Side-chain requirements for a nanobody against an FtsJ methyltransferase domain

A surface that mixes exposed nonpolar groups with charges poses a chemical problem: a binder must cover the former without leaving the latter stripped of water and unpaired. The site considered here, on a ribosomal RNA methyltransferase FtsJ domain-containing protein from a Clostridiales bacterium, is such a surface, spread across strands, loops and a helix.

The target sequence is: MTDIVALVKPQFEAGKGNVGKNGIVKDKKMHISILNKVYNYFIDNSLYINDITYSPITGGDGNIEYLIHVRKNKNINFEKNFNDKIKKTTYEAFDSLN

The starting binder is a nanobody of 119 residues: QVKLQESGGGLVQPGGSLRLSCASSVPVSSIHLVGWYRQAPGKQRELVAGIFSSGFPFYADSVKGRFTISRDDAKNTVFLQMNSLTTEDTAVYYCNALDRTGGKLLAYWGQGTQVTVSS

Predicted complex (target, then binder):
């Protein structure tokens, strides 16, 4: 059974032009876009997100980061609602870590 | 409201072992994610290990093979067994719970326990 926990760091995924003044990605829409890209990356490798959560610690400059649990088997509940789960997790992170 | 109390820190020689405990005011099996984090002087707080409500554990690369996170549901406690300690493991260790309160996933922190690895 293949289980992976990946730490997603949006500041490293966003590209040079999308990083703010102190190296911080503060745009919720950018975080959602990055998490969707990560989701598709795993799909392309026949791996499936089982759960997503925000990291309770920020990166060095205050960047919000995410923990995702990835498995070889699909999580039907996650797959049905993945867009809403990504959005909810992002909003929860920004609400909780401000 | 989740309250966490860490214990088990102390002074230990290199190569030694310690077991940290994180006692929870709510059932640990209901908490979405319980994790251990550490902060050394002058450094940022960093992930050490975590355990999901399903019981699935994960570790930072720097501690894999030396540290084990576990959960005792009857005691409402999460443990961190730390073996083969080095001076690089010296830090304050914090327990964190990500728990769903009122439909929102919220973070709760303990006060920390000091681990010092020194000759």
């Amino acid at each position: 059974m293949t289980d992976i926990v990946a730490l997603v760091k949006p500041q490293f995924e966003a590209g040079k032009g999308n990083v703010g003044k102190n190296g911080i990605v503060k745009d919720k829409k950018m975080h959602i876009s990055i998490l969707n890209k990560v989701y598709n990356y795993f799909i392309d490798n026949s791996l499936y997100i089982n759960d997503i959560t925000y990291s309770p610690i920020t990166g060095g400059d205050g960047n919000i980061e995410y923990l995702i649990h990835v498995r070889k088997n699909k999580n039907i509940n996650f797959e049905k609602n993945f867009n809403d789960k990504i959005k909810k997790t992002t909003y929860e992170a920004f609400d909780s870590l401000n | 409201q989740v309250k966490l109390q860490e214990s088990g820190g102390g002074l230990v020689q290199p190569g030694g072992s310690l077991r940290l405990s994180c006692a929870s005011s709510v059932p640990v099996s209901s908490i979405h994610l319980v994790g251990w984090y550490r902060q050394a002087p002058g450094k940022q707080r960093e992930l050490v290990a975590g355990i999901f409500s399903s019981g699935f554990p994960f570790y930072a690369d720097s501690v894999k093979g030396r540290f084990t996170i576990s959960r005792d549901d009857a005691k409402n406690t999460v443990f961190l067994q730390m073996n083969s300690l080095t001076t690089e493991d010296t830090a304050v260790y914090y327990c964190n719970a990500l728990d769903r309160t009122g439909g929102k996933l919220l973070a709760y922190w303990g006060q920390g326990t000091q681990v010092t690895v020194s000759s």

Nothing here is measured in the laboratory: all structures are modelled, and each effect is judged from the computed interface. Numbering is sequential along each chain and follows no antibody scheme. Each variant is built on, and compared with, the best design so far, called the parent sequence.

(1) The F52W variant is predicted to bind the target better. In CDR2, the original phenylalanine lies against target V5 and H69, whereas tryptophan spreads across target D51, I52, T53, L67 and H69. The larger ring probably helps by covering more of the exposed face of these strands. F52W enters the parent sequence.

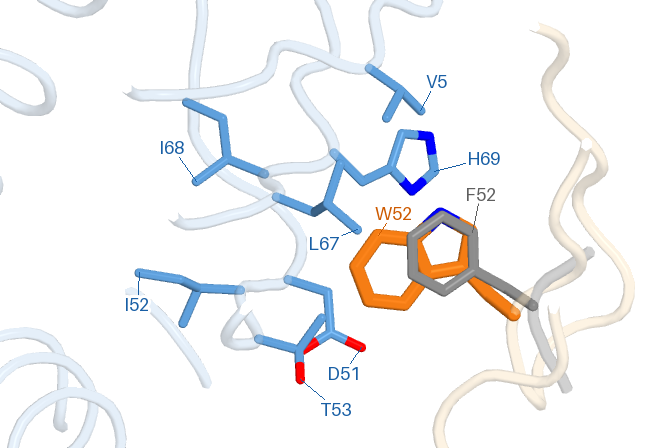
F52W beside target V5, D51 to T53 and L67 to H69, with the old side chain gray, the new one orange and target residues blue. Each close-up shows one of several predicted models, with close polar atoms joined by dashes; the text goes by what most predictions agree on, which may be fewer bonds.

(2) F56N/F58M/A107I leaves the nanobody a far weaker binder in the prediction. In CDR2, N56 retains target H69 but loses D3 and V5, while M58 exchanges target L67 for H69. In CDR3, I107 gains packing against target Y54, P56 and L97, although binder K104 and L105 lose polar bonds to the helix. Removing two aromatic rings may be costly, but the mutations cannot be judged separately. None is kept.

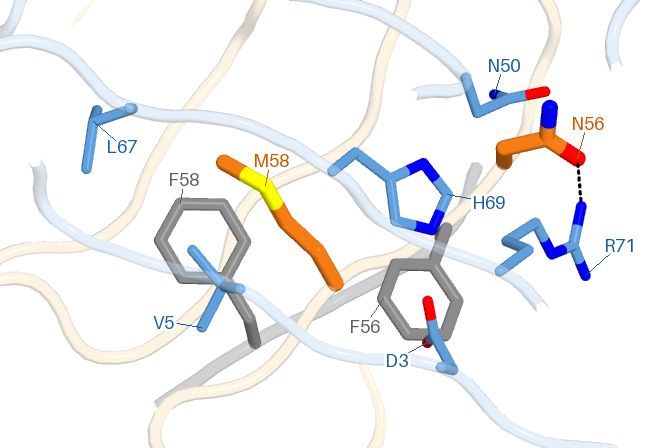
F56N and F58M with target D3, V5, N50, L67, H69 and R71.

(3) R100L, placed in the parent sequence, shifts predicted binding unfavorably. The CDR3 arginine forms a salt bridge with target E92 while lying near the positively charged target K88; leucine finds no stable contact. The ion pair appears to be worth more than the neighboring repulsion costs, and R100 stays.

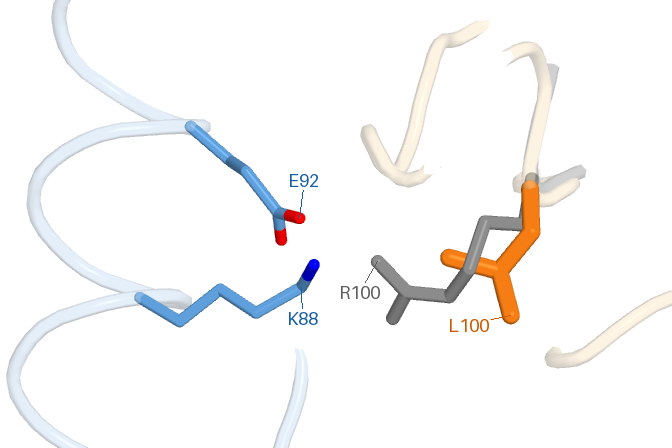
R100L with target K88 and E92.

(4) With H32K, the model predicts better binding. The CDR1 histidine only grazes target D51, I52 and T53 in the parent. Lysine forms a salt bridge with the first, donates a hydrogen bond to the backbone of the second and rests against the third. Its reach and dependable positive charge seem well suited to this acidic stretch of strand, and the mutation is carried forward.

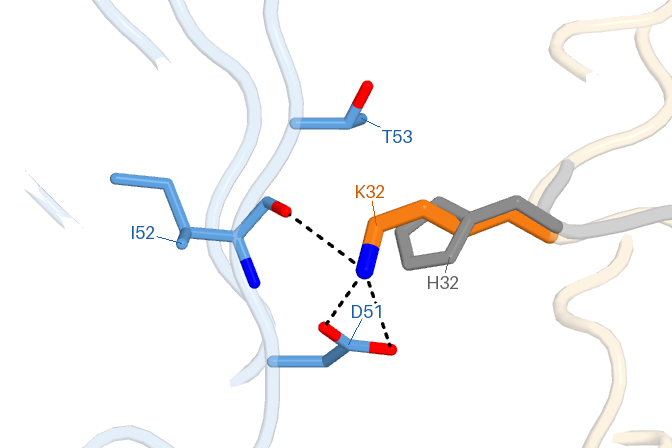
H32K with target D51, I52 and T53.

(5) L33F yields a binder expected to be much weaker. This CDR1 leucine makes only marginal contact with target T53 and L67. Phenylalanine settles against target L67, as does binder framework L47, but binder F58 loses its own contact there. The new ring may therefore displace a more useful partner, and the parent keeps L33.

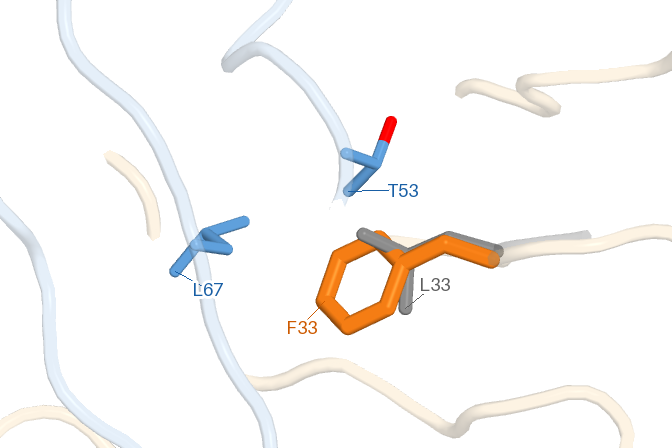
L33F with target T53 and L67.

(6) Introducing L33N/K104Y/L105R moves computed binding sharply downward. In CDR3, Y104 lies against target E92 and D95, and R105 adds a hydrogen bond to target T53 and a salt bridge to E92. However, the leucine's packing against target Y54 disappears, and binder K32 loses its hold on target I52 and T53; binder N33 remains peripheral. The new contacts apparently fail to offset these losses, though no single mutation can be blamed. The parent is unchanged.

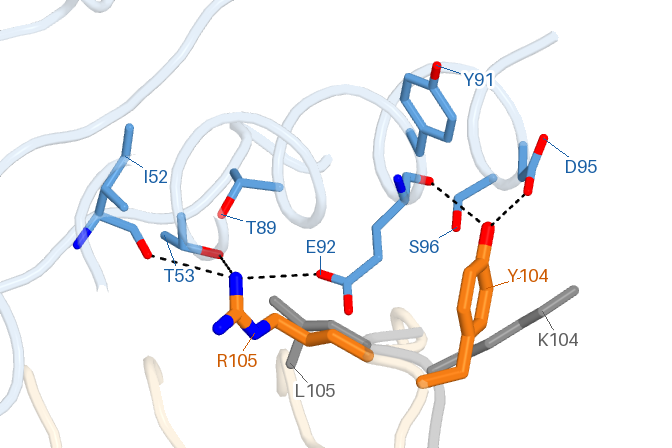
L105R and K104Y with target residues including T53, E92 and D95.

(7) The L98V variant is modelled as binding worse. Leucine at this CDR3 position spans target T53, Y54 and P56, whereas valine reaches only the proline. A backbone hydrogen bond appears between binder G103 and target K88, but the shorter side chain probably leaves too much of the strand uncovered. L98 is retained.

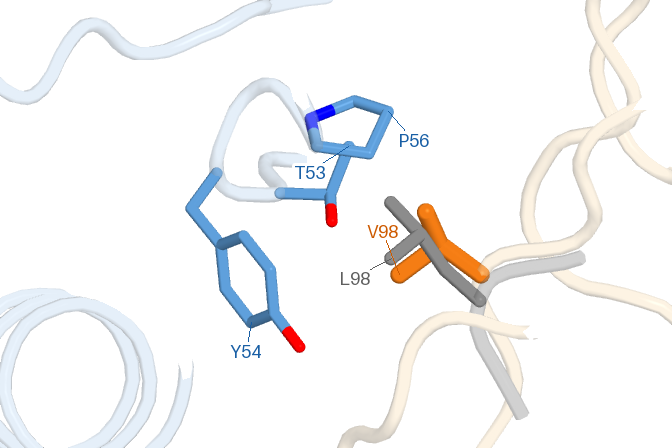
L98V with target T53, Y54 and P56.

(8) W52M/L105D/L106R makes the nanobody a far weaker predicted binder. Of the tryptophan's broad footprint, M52 keeps only target H69. Binder D105 gains a hydrogen bond to target T53, but gives up packing against Y54 and brings a negative charge close to E92. Binder R106, in CDR3, hardly engages the target. Lost coverage and repulsion are both plausible causes, and the set is discarded.

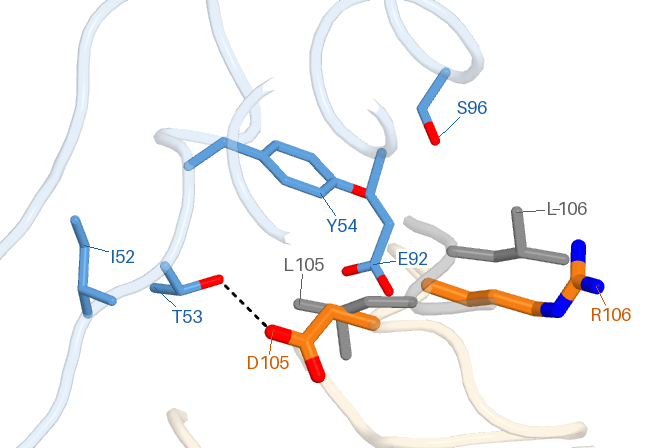
L105D and L106R with target I52, T53, Y54, E92 and S96.

(9) In the parent sequence, F58D causes a large unfavorable shift in predicted binding. The CDR2 phenylalanine covers target V5 and L67; aspartate touches only V5, and binder W52 also loses target I52. A carboxylate is costly to remove from water, and these aliphatic residues presumably offer it nothing in return. F58 stays.

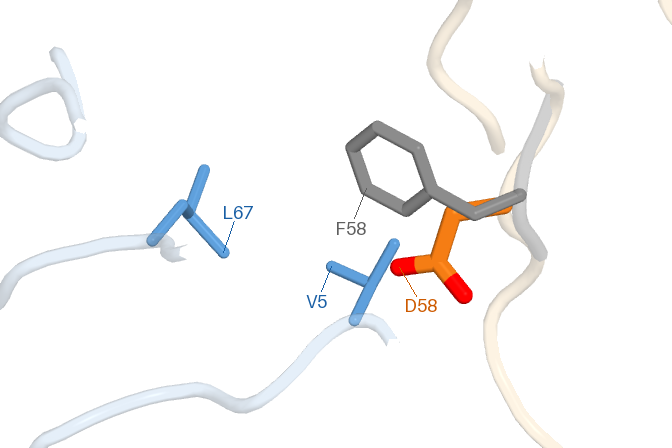
F58D with target V5 and L67.

(10) For F58L/G103Y/K104L, the prediction is much poorer binding. Binder L58 remains nonpolar and keeps target V5, yet it too loses L67. The two CDR3 replacements only brush the target helix, like their predecessors, and binder L105 loses its backbone hydrogen bond to target E92. The result is consistent with a need for phenylalanine at binder position 58, without isolating that effect. None of these mutations is adopted.

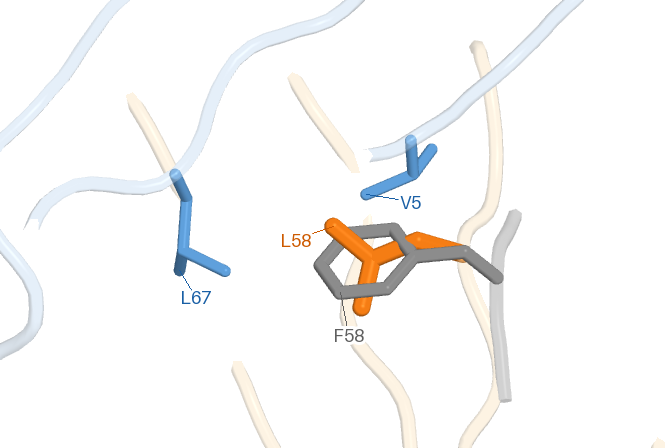
F58L with target V5 and L67.

(11) L105N leaves a binder computed to be weaker. Asparagine preserves the backbone hydrogen bonds to target Y54 and E92 and adds a further hydrogen bond and packing at E92. The nonpolar contact with target Y54 is lost, however, as is the salt bridge from binder R100 to target E92. The amide may compete with the arginine while leaving the tyrosine uncovered, and L105 is retained.

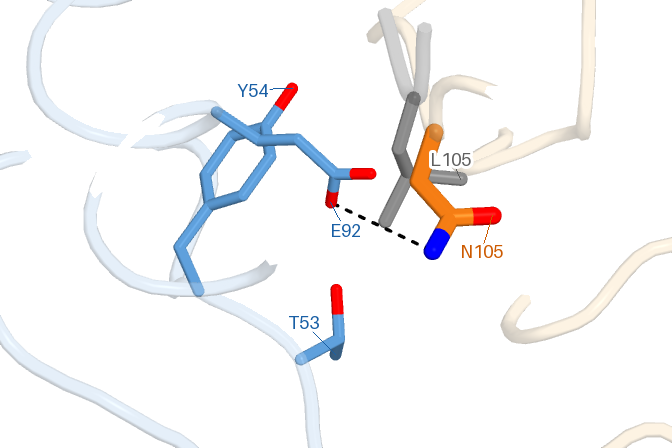
L105N with target T53, Y54 and E92.

(12) F56I/D99Y/L106P, placed in the parent sequence, shifts predicted binding favorably. Binder I56 keeps target D3 and H69 but loses V5. In CDR3, position 99 has no persistent target contact before or after, and position 106 still only skims target Y54 and S96. Binder L33 gains packing against target T53, while binder L105 loses its backbone bond to target E92. These contacts do not explain the gain, although proline might restrict the loop's conformation. All three mutations are carried forward together.

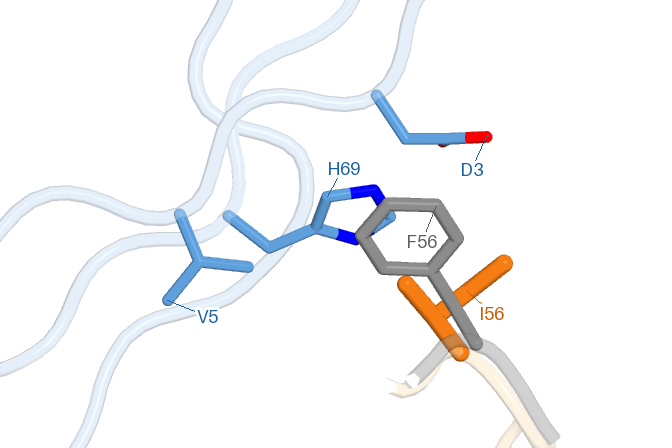
F56I with target D3, V5 and H69.

(13) The L98Y variant is expected to bind far worse. Tyrosine retains the leucine's contacts with target T53, Y54 and P56, and both it and binder A107 gain hydrogen bonds to target Y54. Elsewhere, binder L33, R45 and W52 lose target T53, I57 and V5, respectively. Such scattered losses suggest that the bulky ring disturbs the seating of the nanobody. The mutation is dropped.

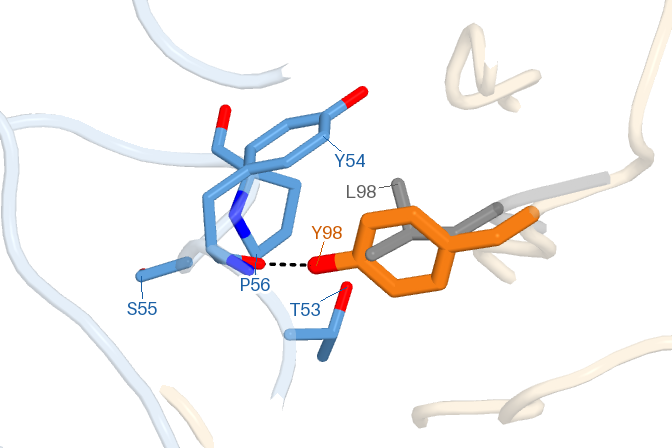
L98Y with target T53, Y54, S55 and P56.

(14) L98K gives a weaker binder in the model. Lysine also hydrogen-bonds to the backbone of target Y54, but leaves P56. Binder K32 loses its bond to target I52, and binder W52 and L105 lose packing against target V5 and Y54, respectively. Since smaller, larger and charged replacements all fare worse, this position appears to favor the size and nonpolar character of leucine, which remains.

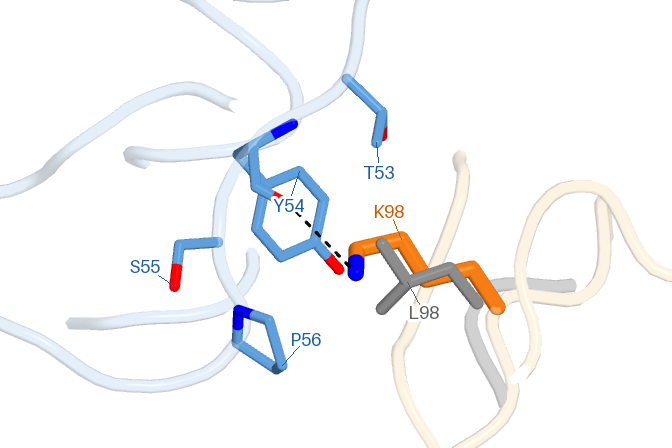
L98K with target T53, Y54, S55 and P56.

(15) Adding G103S leaves predicted binding about where it was. Glycine and serine alike make only glancing contact with target E92, so this CDR3 position seems to have room for a small side chain but little use for it. The parent keeps glycine.

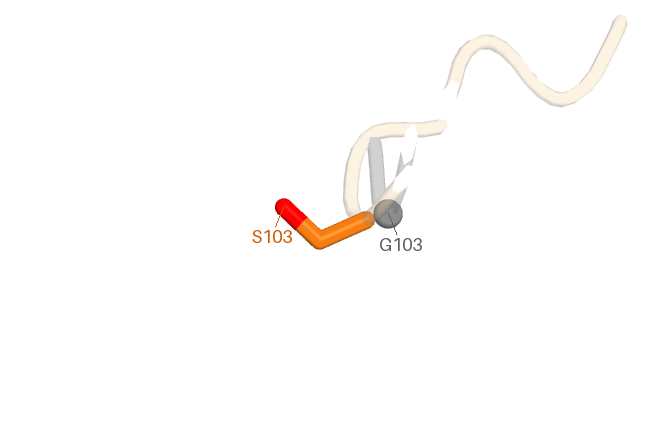
G103S, with no target residue near enough to be drawn.

(16) With L105K, modelled binding is far worse. Leucine lies against target Y54 and E92 and makes a backbone hydrogen bond to Y54, whereas lysine holds no stable contact. Binder P106 moves against target Y54, but the salt bridge between binder R100 and target E92 is lost. Although a positive charge might seem suited to the nearby glutamate, the leucine probably anchors this part of CDR3, and it is kept.

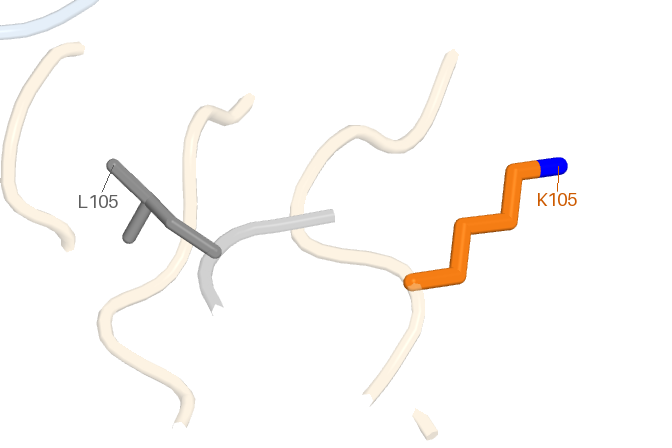
L105K, with the old binder laid onto the new pose and no target residue near enough to be drawn.

(17) N96M leaves the nanobody an about equally good binder, as predicted. Both side chains at this CDR3 position rest against target P56, which suggests some tolerance of polarity. Binder L105 gains a backbone hydrogen bond to target S96, while binder L33 and L98 lose packing against target T53 and P56, respectively. The parent retains asparagine.

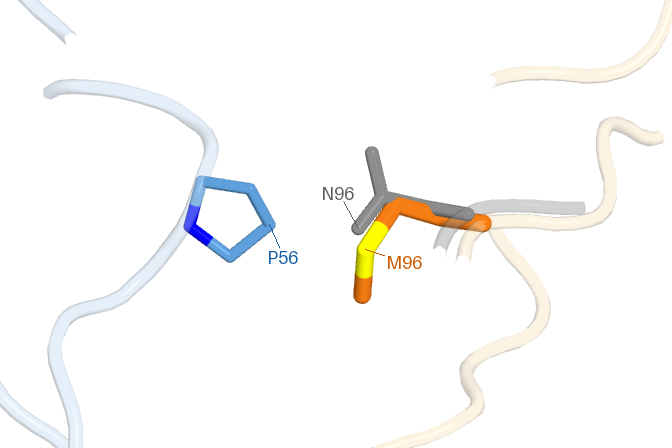
N96M with target P56.

The best design overall is variant 12, which carries H32K/F52W/F56I/D99Y/L106P. It is predicted to bind far better than the starting nanobody, and its interface is modelled with confidence.

Its sequence is: QVKLQESGGGLVQPGGSLRLSCASSVPVSSIKLVGWYRQAPGKQRELVAGIWSSGIPFYADSVKGRFTISRDDAKNTVFLQMNSLTTEDTAVYYCNALYRTGGKLPAYWGQGTQVTVSS

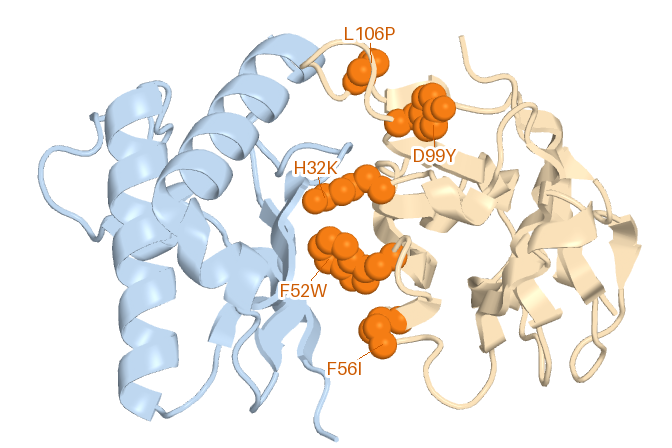
The final complex, with the target pale blue, the binder pale orange and side chains that differ from the start as orange spheres.

Taken together, the predictions favor a binder that covers the target's strands with well-fitted nonpolar side chains and meets its acidic residues with positive charges. In CDR2, they favor tryptophan at position 52 across the strands and phenylalanine at 58 over target V5 and L67. In CDR3, they favor leucines at 98 and 105 around target Y54. Binder K32 and R100 supply salt bridges to target D51 and E92, each supported by a single-mutation comparison. Binder K104 pairs with target D95, and binder framework Y37, R45 and W109 cover the target loop at P56 and I57, but these contributions are not tested individually.

The predictions tolerate serine at binder position 103 and methionine at 96, and support I56, Y99 and P106 only as a group. They disfavor charge at binder positions 58, 98 and 105, an amide at 105, a shorter side chain at 98, and aromatic bulk at 33 or 98. On this surface, an added hydrogen bond is generally not predicted to repay the loss of established packing.